# Substitutions in a minibinder for HRI1

The target is protein HRI1 from the leotiomyceta fungi, or possibly one domain of it.

Target sequence: MASFQLHNASPNQPEIPTPLPKIFTLRTPPSCDAWRKPPSTNDFNAPFLVRTIALSSLRAARVTVTAQWKTKFDQGGLLLVLPPHKKTDDRNHRSQRRWVKTGIEFFEGKPNISTVASDRWSDWSLAPLPEDSARKITIELSREVANHEKTSTLWVHFVDPVSGNKRPLREVAWVFEEENLNGDGECEIGVYSAKPIRDEDDGEKELDVSFEDLIIEEW

Starting binder, 65 residues: GLDEQIQEAHALTMEALERVSKKNPERRKIESKAEEVLFDWKRGLMPGEEALAKLRALAERARAN

A model of the two together, with the target as the first chain:
Amino acid sequence: MASFQLHNASPNQPEIPTPLPKIFTLRTPPSCDAWRKPPSTNDFNAPFLVRTIALSSLRAARVTVTAQWKTKFDQGGLLLVLPPHKKTDDRNHRSQRRWVKTGIEFFEGKPNISTVASDRWSDWSLAPLPEDSARKITIELSREVANHEKTSTLWVHFVDPVSGNKRPLREVAWVFEEENLNGDGECEIGVYSAKPIRDEDDGEKELDVSFEDLIIEEW
Amino acid sequence: GLDEQIQEAHALTMEALERVSKKNPERRKIESKAEEVLFDWKRGLMPGEEALAKLRALAERARAN
């Protein structure tokens, strides 16, 4: 089993124990995001903690995420990263990795469930948090199985903490297409956090995003 | 292009703010507004021409302080 690797870490990030504890925290410096938008925006400087597995092995990933959500665009959740397309079109993604992020994002004065899928460019959706999940949610990424067959589709679900029932939030139809699975196609899967905007009262303050029960399931 | 002009206007605002006293309350206000404009534009919440105009105005405000 591959170990977790921390990327883009704040200089102030406390050591995260190995093996990963039940609860751990990413400390998130300001002025970071994961976002790509035409013609030229390509931000991927946010901290993330991931391990590498074969994409074909990924069944599901799930985590509970929380923070003291305060500033517009403060974020934390799951991150799935795929390598660039081998056959990049003439618009040149310049070896751009592709990714899906999902979790909580503070927007319009409140936390929201946020999902972004970025193949060539980012495609962003927001949904309200359930009333009893004011700052904490459990979120899941999973590969679709239909008629006993694994499909190309990644699903994003909210997991109700009381009932355990899953509510579908978003389909991302391209994640497990054959091109991505070919050969030893790998992915990175884990968690991320981001803080695009500095706090008004203290521009150097970092965001602490807490993760609980990170589970990565393989077939 | 417009993207480069927006990035440049933001950088000029930040450069101008370096000359503003840290004790001047306008410094943090201008910085906060400029950052919000930049990220609103990056997220598609603000059209590029509006973002450029706002950032240029903030750079002028910073230089006036």

The target site combines aromatic strand residues (W35, F73, F107, W124), charged residues (D33, D43, K72, E105) and a loop from P196 to G203. The binder faces it mainly through helix 2.

All structures and effects on binding described here come from computation, not experiment. Each round alters the parent, meaning the best design so far, and is compared with it.

## Round 1: E35A/L45E

Suppose someone swaps in E35A/L45E. Is that an upgrade for predicted binding?

Result: No, a large downgrade.

Binder E35, on helix 2, hydrogen-bonds to target S31 and the R198 backbone, forms a salt bridge with R198, and rests against I197 and R198. Alanine only grazes I197. In the binder's loop, L45 lies against target F73, F107 and W124, while glutamate keeps only F107. The salt bridge from binder E36 to target K72 also goes. Either substitution could be responsible.

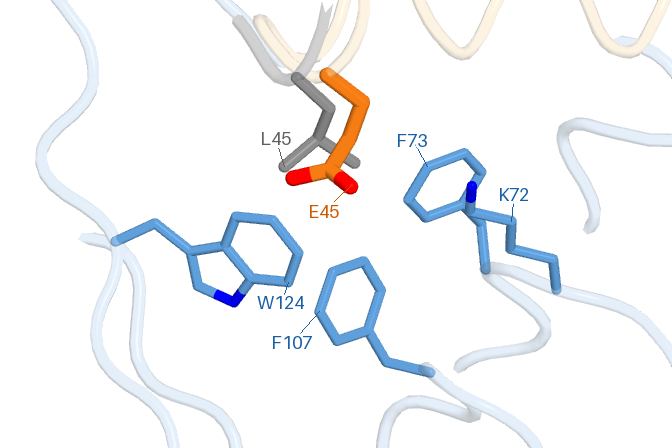
L45E with target K72, F73, F107 and W124, showing the old side chain in gray, the new in orange and target residues in blue. Each close-up shows one of several predicted models, with close polar atoms joined by dashes; only those that persist from model to model count as bonds in the text.

## Round 2: E18S

Would you expect E18S to help this binder engage the target?

Result: No, predicted engagement seems unaffected.

Neither glutamate nor serine makes a lasting target contact from this helix 1 position, which may explain the indifference. The starting design remains the parent.

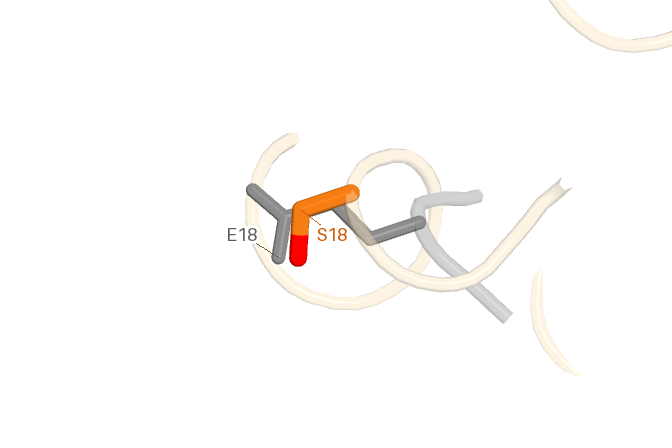
E18S, with no target residue close enough to draw.

## Round 3: E35R

Consider E35R. Does it raise, lower or preserve predicted binding?

Result: It lowers it sharply.

The variant cannot be placed reliably on the target. Glutamate offers hydrogen-bond acceptors and a negative charge that complements target R198. Arginine is longer and positive, so it probably repels the residue that glutamate attracts.

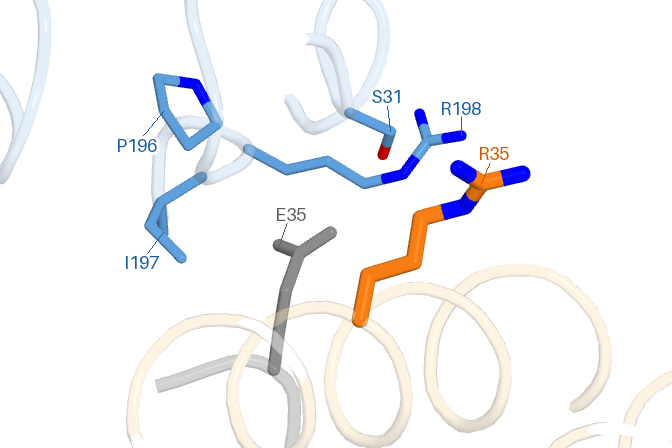
E35R with target S31, P196, I197 and R198.

## Round 4: D40Y

A quick question: does D40Y make the binder bind better?

Result: No, it is predicted to bind worse.

Binder D40, on helix 2, forms a salt bridge with target K72. Tyrosine gives this up and leans on target F73. Meanwhile, binder R43 loses its contact with F73, and binder D3 its hydrogen bond to target S40. The bulky ring may disturb neighboring packing as well as removing a charge pair.

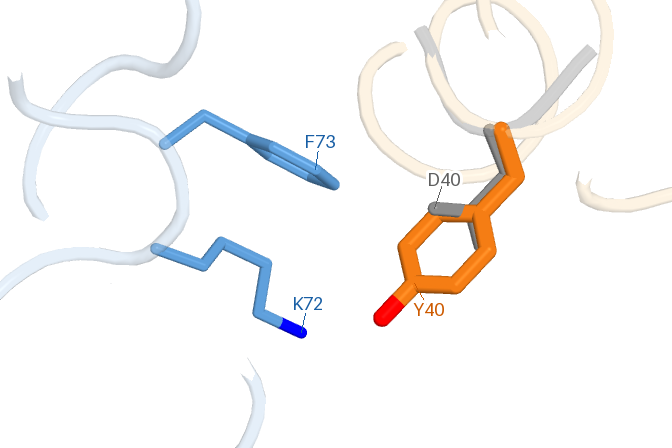
D40Y with target K72 and F73.

## Round 5: S32H/R43E

Is S32H/R43E an improvement over the parent in modelled binding?

Result: No, it is a long step backward.

Both positions are on helix 2. In the parent, S32 only brushes target E200, whereas R43 forms salt bridges with target D33 and E105 and lies against W35, F73 and W124. The variant has no dependable placement. Glutamate facing those acidic residues is a plausible cause, though the histidine may contribute.

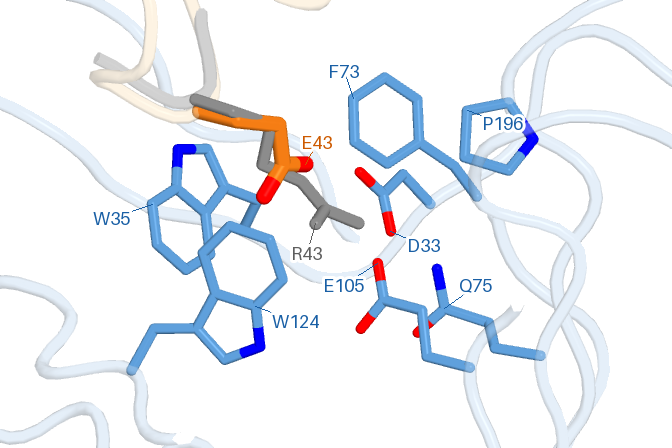
R43E with target D33, W35, F73, Q75, E105, W124 and P196.

## Round 6: L2I/F39Q

Compared with the parent, does the L2I/F39Q version have improved binding?

Result: Yes, predicted binding improves, and this becomes the parent.

Binder position 2, on helix 1, has no stable target contact with either side chain. At position 39, on helix 2, glutamine sits against target F73, P196 and I197, just as phenylalanine does. Binder S32 also gains a hydrogen bond to the target's R198 backbone. This round alone cannot divide the credit.

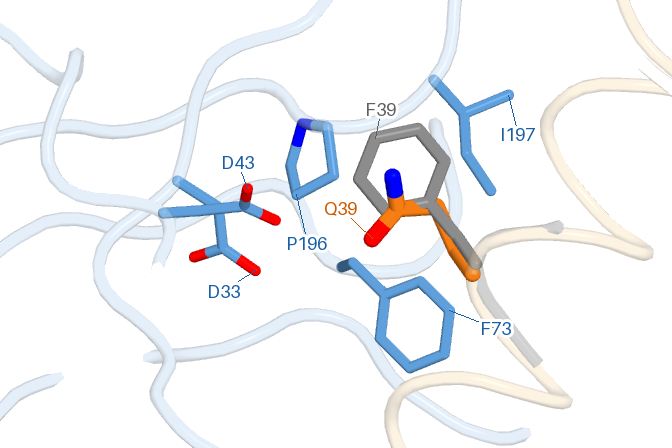
F39Q with target D33, D43, F73, P196 and I197.

## Round 7: Q39F

Suppose Q39F goes into this parent. Would that be an upgrade for binding?

Result: No, a predicted downgrade.

Phenylalanine meets the same target residues as glutamine, but binder S32 loses its hydrogen bond to the target's R198 backbone, and binder K29 loses contact with target E200. Because I2 stays, the comparison isolates a benefit from Q39. Its slimmer, polar side chain may let helix 2 settle better against the target loop.

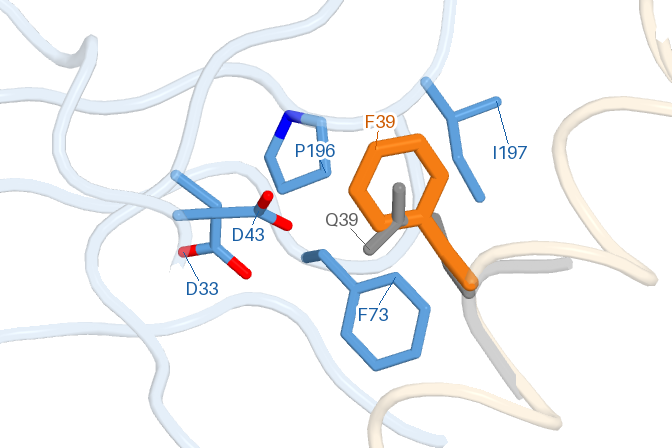
Q39F with target D33, D43, F73, P196 and I197.

## Round 8: E36D/D40R

Would you expect E36D/D40R to help the binder engage HRI1?

Result: No, it is expected to hinder engagement severely.

Binder E36 and D40, a helical turn apart, both form salt bridges with target K72. The shorter D36 keeps its bridge but stops packing against target K72 and I197, while R40 puts a positive charge beside K72. Repulsion and lost packing may both matter.

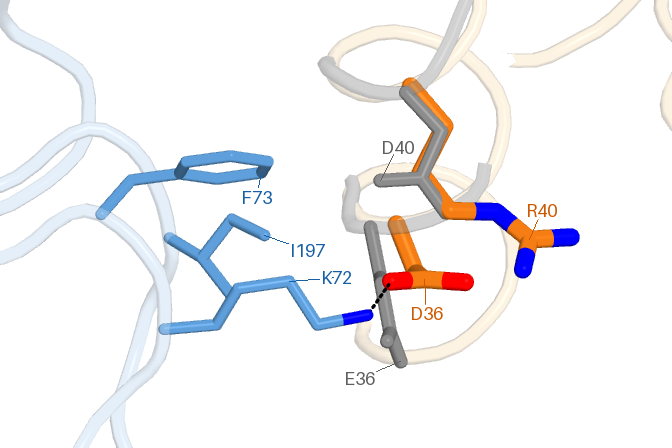
E36D/D40R with target K72, F73 and I197.

## Round 9: L17A

Consider L17A. Does it raise, lower or preserve computed binding?

Result: It raises it, and A17 joins I2 and Q39 in the parent.

Neither side chain at this helix 1 position touches the target consistently. Elsewhere, binder E31 stops packing against target R198. The contacts do not explain the gain.

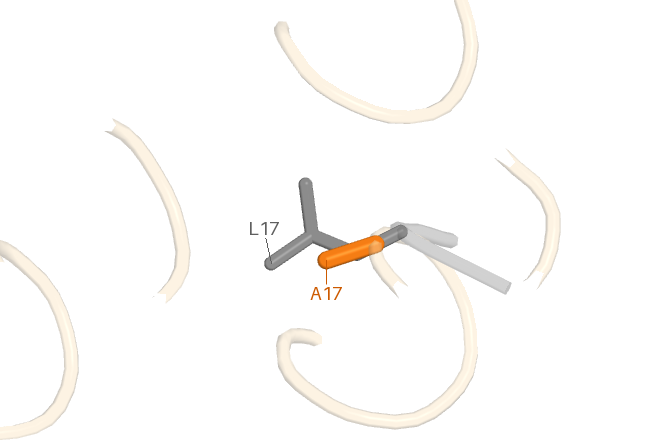
L17A, with no target residue near enough to show.

## Round 10: D3N

Briefly, does D3N make the binder hold the target better?

Result: No, predicted binding stays about the same, so the parent keeps D3.

Near the start of helix 1, aspartate and asparagine both rest on target P39. Their shapes are similar, and this contact appears not to need a charge.

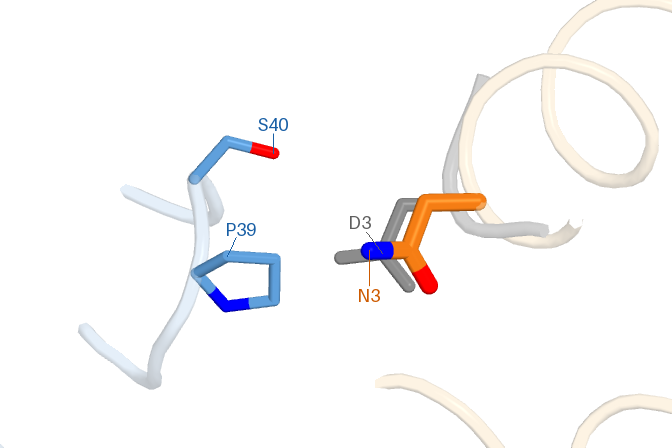
D3N with target P39 and S40.

## Round 11: R28P

Is the R28P variant an improvement over the parent for binding?

Result: Yes, a predicted improvement, and P28 is carried forward.

In the parent, R28 hydrogen-bonds to the backbone of target D201. Proline instead nestles against target E200 and D201. Binder M14 and E31 gain packing against target R198, although E31 loses its salt bridge there. Proline often disrupts helices, but this position is early in helix 2, where its rigid ring may be tolerated and fit the target loop closely.

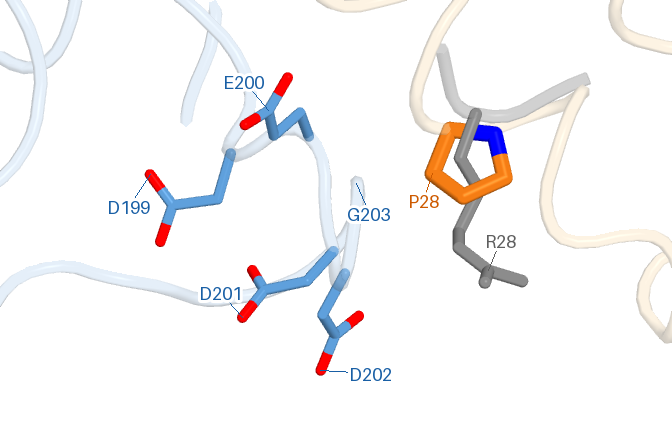
R28P with target D199, E200, D201, D202 and G203.

## Round 12: L12E/S21D

Set beside the parent, does L12E/S21D show improved binding?

Result: No, computed binding is on a par, and the parent stands.

Binder position 12 is on helix 1 and position 21 in the following loop. Neither has a persistent target contact before or after, so the added negative charges probably have little to act on.

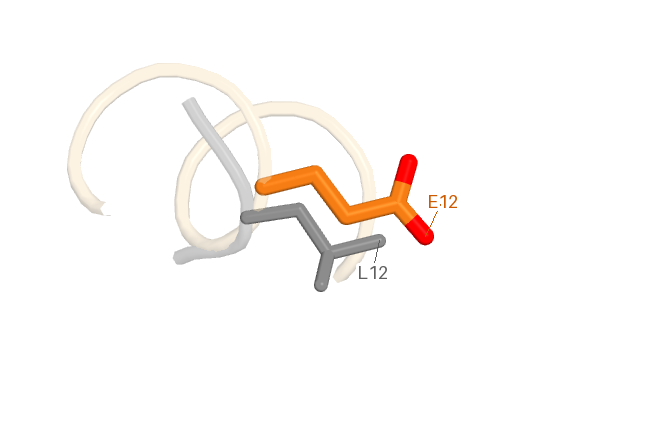
L12E, with no target residue close enough to draw.

## Round 13: R19G/D40L

Suppose someone introduces R19G/D40L. Is that an upgrade for modelled binding?

Result: No, more of a wash, and neither substitution is kept.

Binder position 19, on helix 1, makes no regular target contact either way. L40 trades the salt bridge with target K72 for contact with F73, while binder L45 shifts from target F73 to W124. Unless R19G masks a cost, the bridge seems replaceable. Leucine may fit more easily than the larger tyrosine of round 4, though the parents differ.

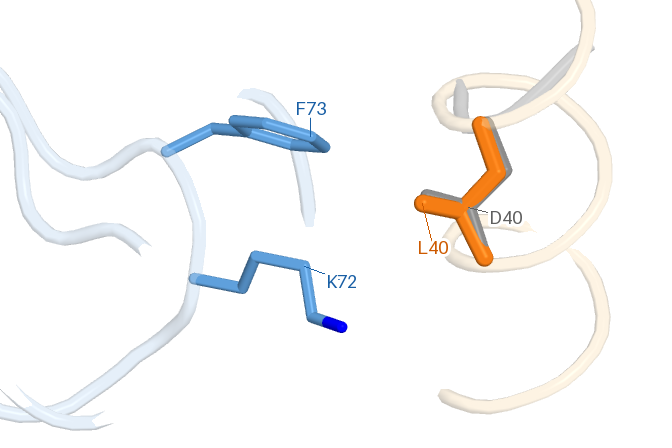
D40L with target K72 and F73.

## Round 14: E18S

Would you expect E18S to help the current parent engage the target?

Result: No, modelled engagement seems unchanged, so E18 stays.

As in round 2, neither side chain holds a target contact. The substitutions adopted since then appear to give this binder position no new role.

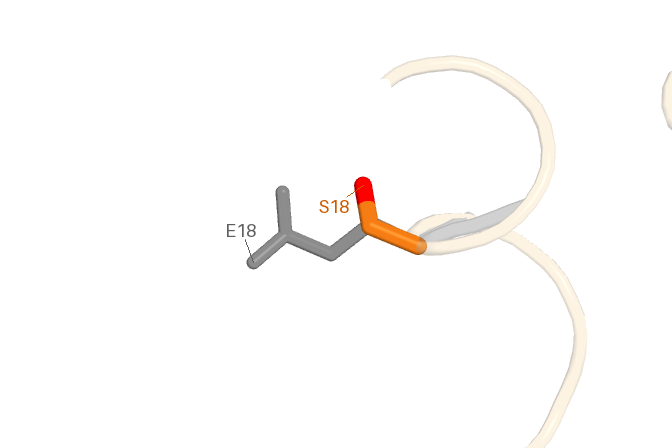
E18S, with no target residue near enough to show.

## Round 15: R43A

Consider R43A. Is predicted binding raised, lowered or preserved?

Result: It is greatly lowered.

Alanine has neither the charge to pair with target D33 and E105 nor the reach to cover W35, F73 and W124, and no trustworthy arrangement of the complex emerges. Unlike round 5, this isolates binder R43: removing its side chain is costly even without reversing the charge.

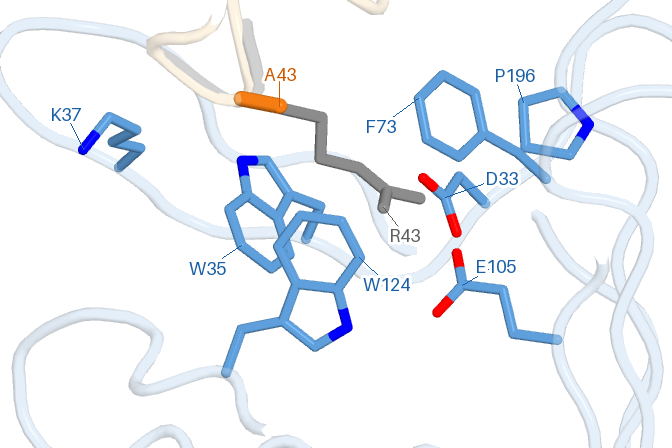
R43A laid onto the earlier design's pose, with target D33, W35, K37, F73, E105, W124 and P196.

## Round 16: Q39Y

A quick check: does Q39Y make the binder bind better?

Result: No, expected binding stays about the same, and Q39 remains.

Tyrosine keeps the contacts with target F73, P196 and I197, while binder E36 stops packing against target K72. Since tyrosine matches glutamine and phenylalanine falls short of it, size alone is an unlikely explanation for round 7. A polar tip, which glutamine and tyrosine share, may be what suits this spot.

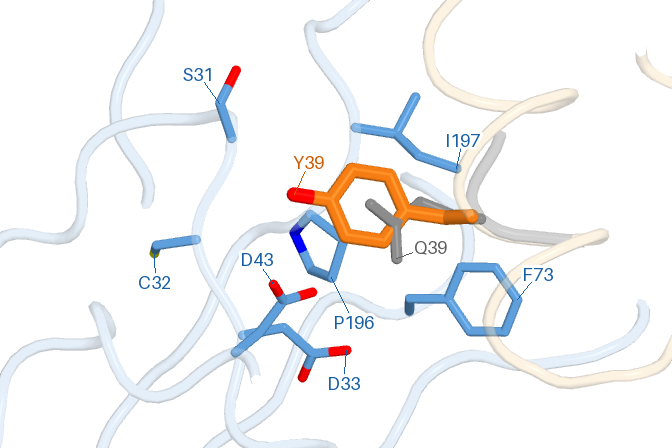
Q39Y with target S31, C32, D33, D43, F73, P196 and I197.

## Round 17: R43T

Is R43T an improvement over the parent in predicted binding?

Result: No, it is a major step backward.

The binder's placement again becomes uncertain. Threonine is polar but short and uncharged, so it presumably cannot replace arginine's salt bridges to target D33 and E105 or its contact with the aromatic rings.

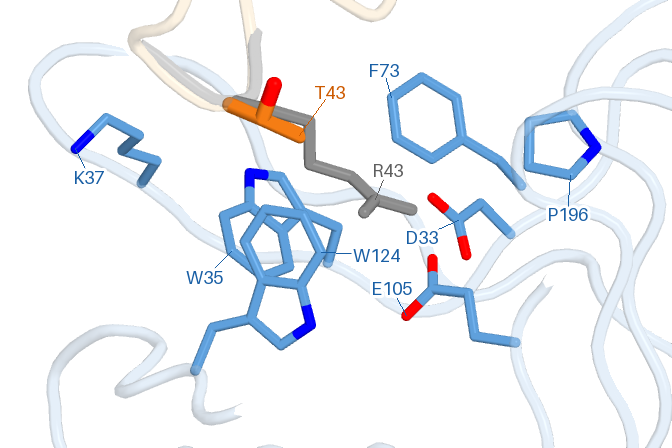
R43T laid onto the earlier design's pose, with target D33, W35, K37, F73, E105, W124 and P196.

## Round 18: K42V

Compared with the parent, does the K42V version have improved binding?

Result: No, predicted binding declines.

Binder K42, late in helix 2, lies against target T41 and forms a salt bridge with target D43. Valine keeps the backbone hydrogen bond to target W35 and adds packing against that residue, but loses T41 and D43. The new nonpolar contact apparently does not repay those losses.

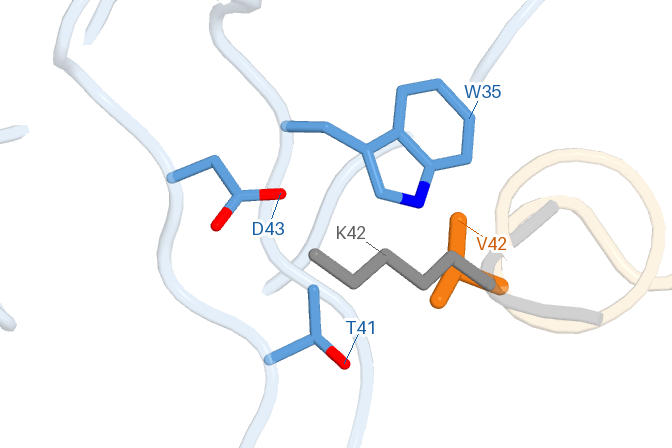
K42V with target W35, T41 and D43.

## The resulting design: L2I/L17A/R28P/F39Q

The best design is the parent established in round 11. It is predicted to bind far better than the start, and its interface is modelled with confidence.

Final sequence: GIDEQIQEAHALTMEAAERVSKKNPERPKIESKAEEVLQDWKRGLMPGEEALAKLRALAERARAN

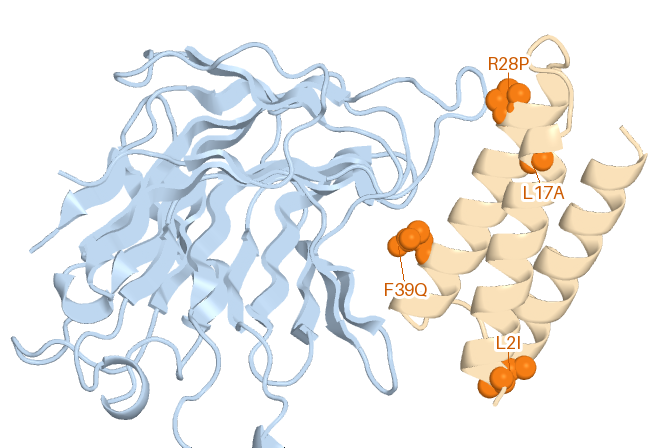
The whole final complex, with the target in pale blue, the binder in pale orange and side chains that differ from the start as orange spheres.

## What this target wants from a binder

The predictions favor an interface carried by helix 2, with charges matched to the target. The clearest requirements are binder E35, facing target S31 and R198, and binder R43, reaching target D33 and E105 across the aromatic patch. Lysine at binder position 42 suits target D43. Binder E36, beside target K72, and the nonpolar L45, on the aromatic patch, also seem worth keeping, although neither is tested alone.

Binder position 39 does best with a polar-tipped side chain, glutamine or tyrosine, against target F73, P196 and I197. Proline is favored at position 28 beside the target loop, and alanine at position 17 for reasons the contacts leave open. Position 40 accepts aspartate and apparently leucine.

The predictions argue against arginine at binder position 35, short or acidic replacements for R43, phenylalanine at 39, valine at 42, and tyrosine or probably a positive charge at 40.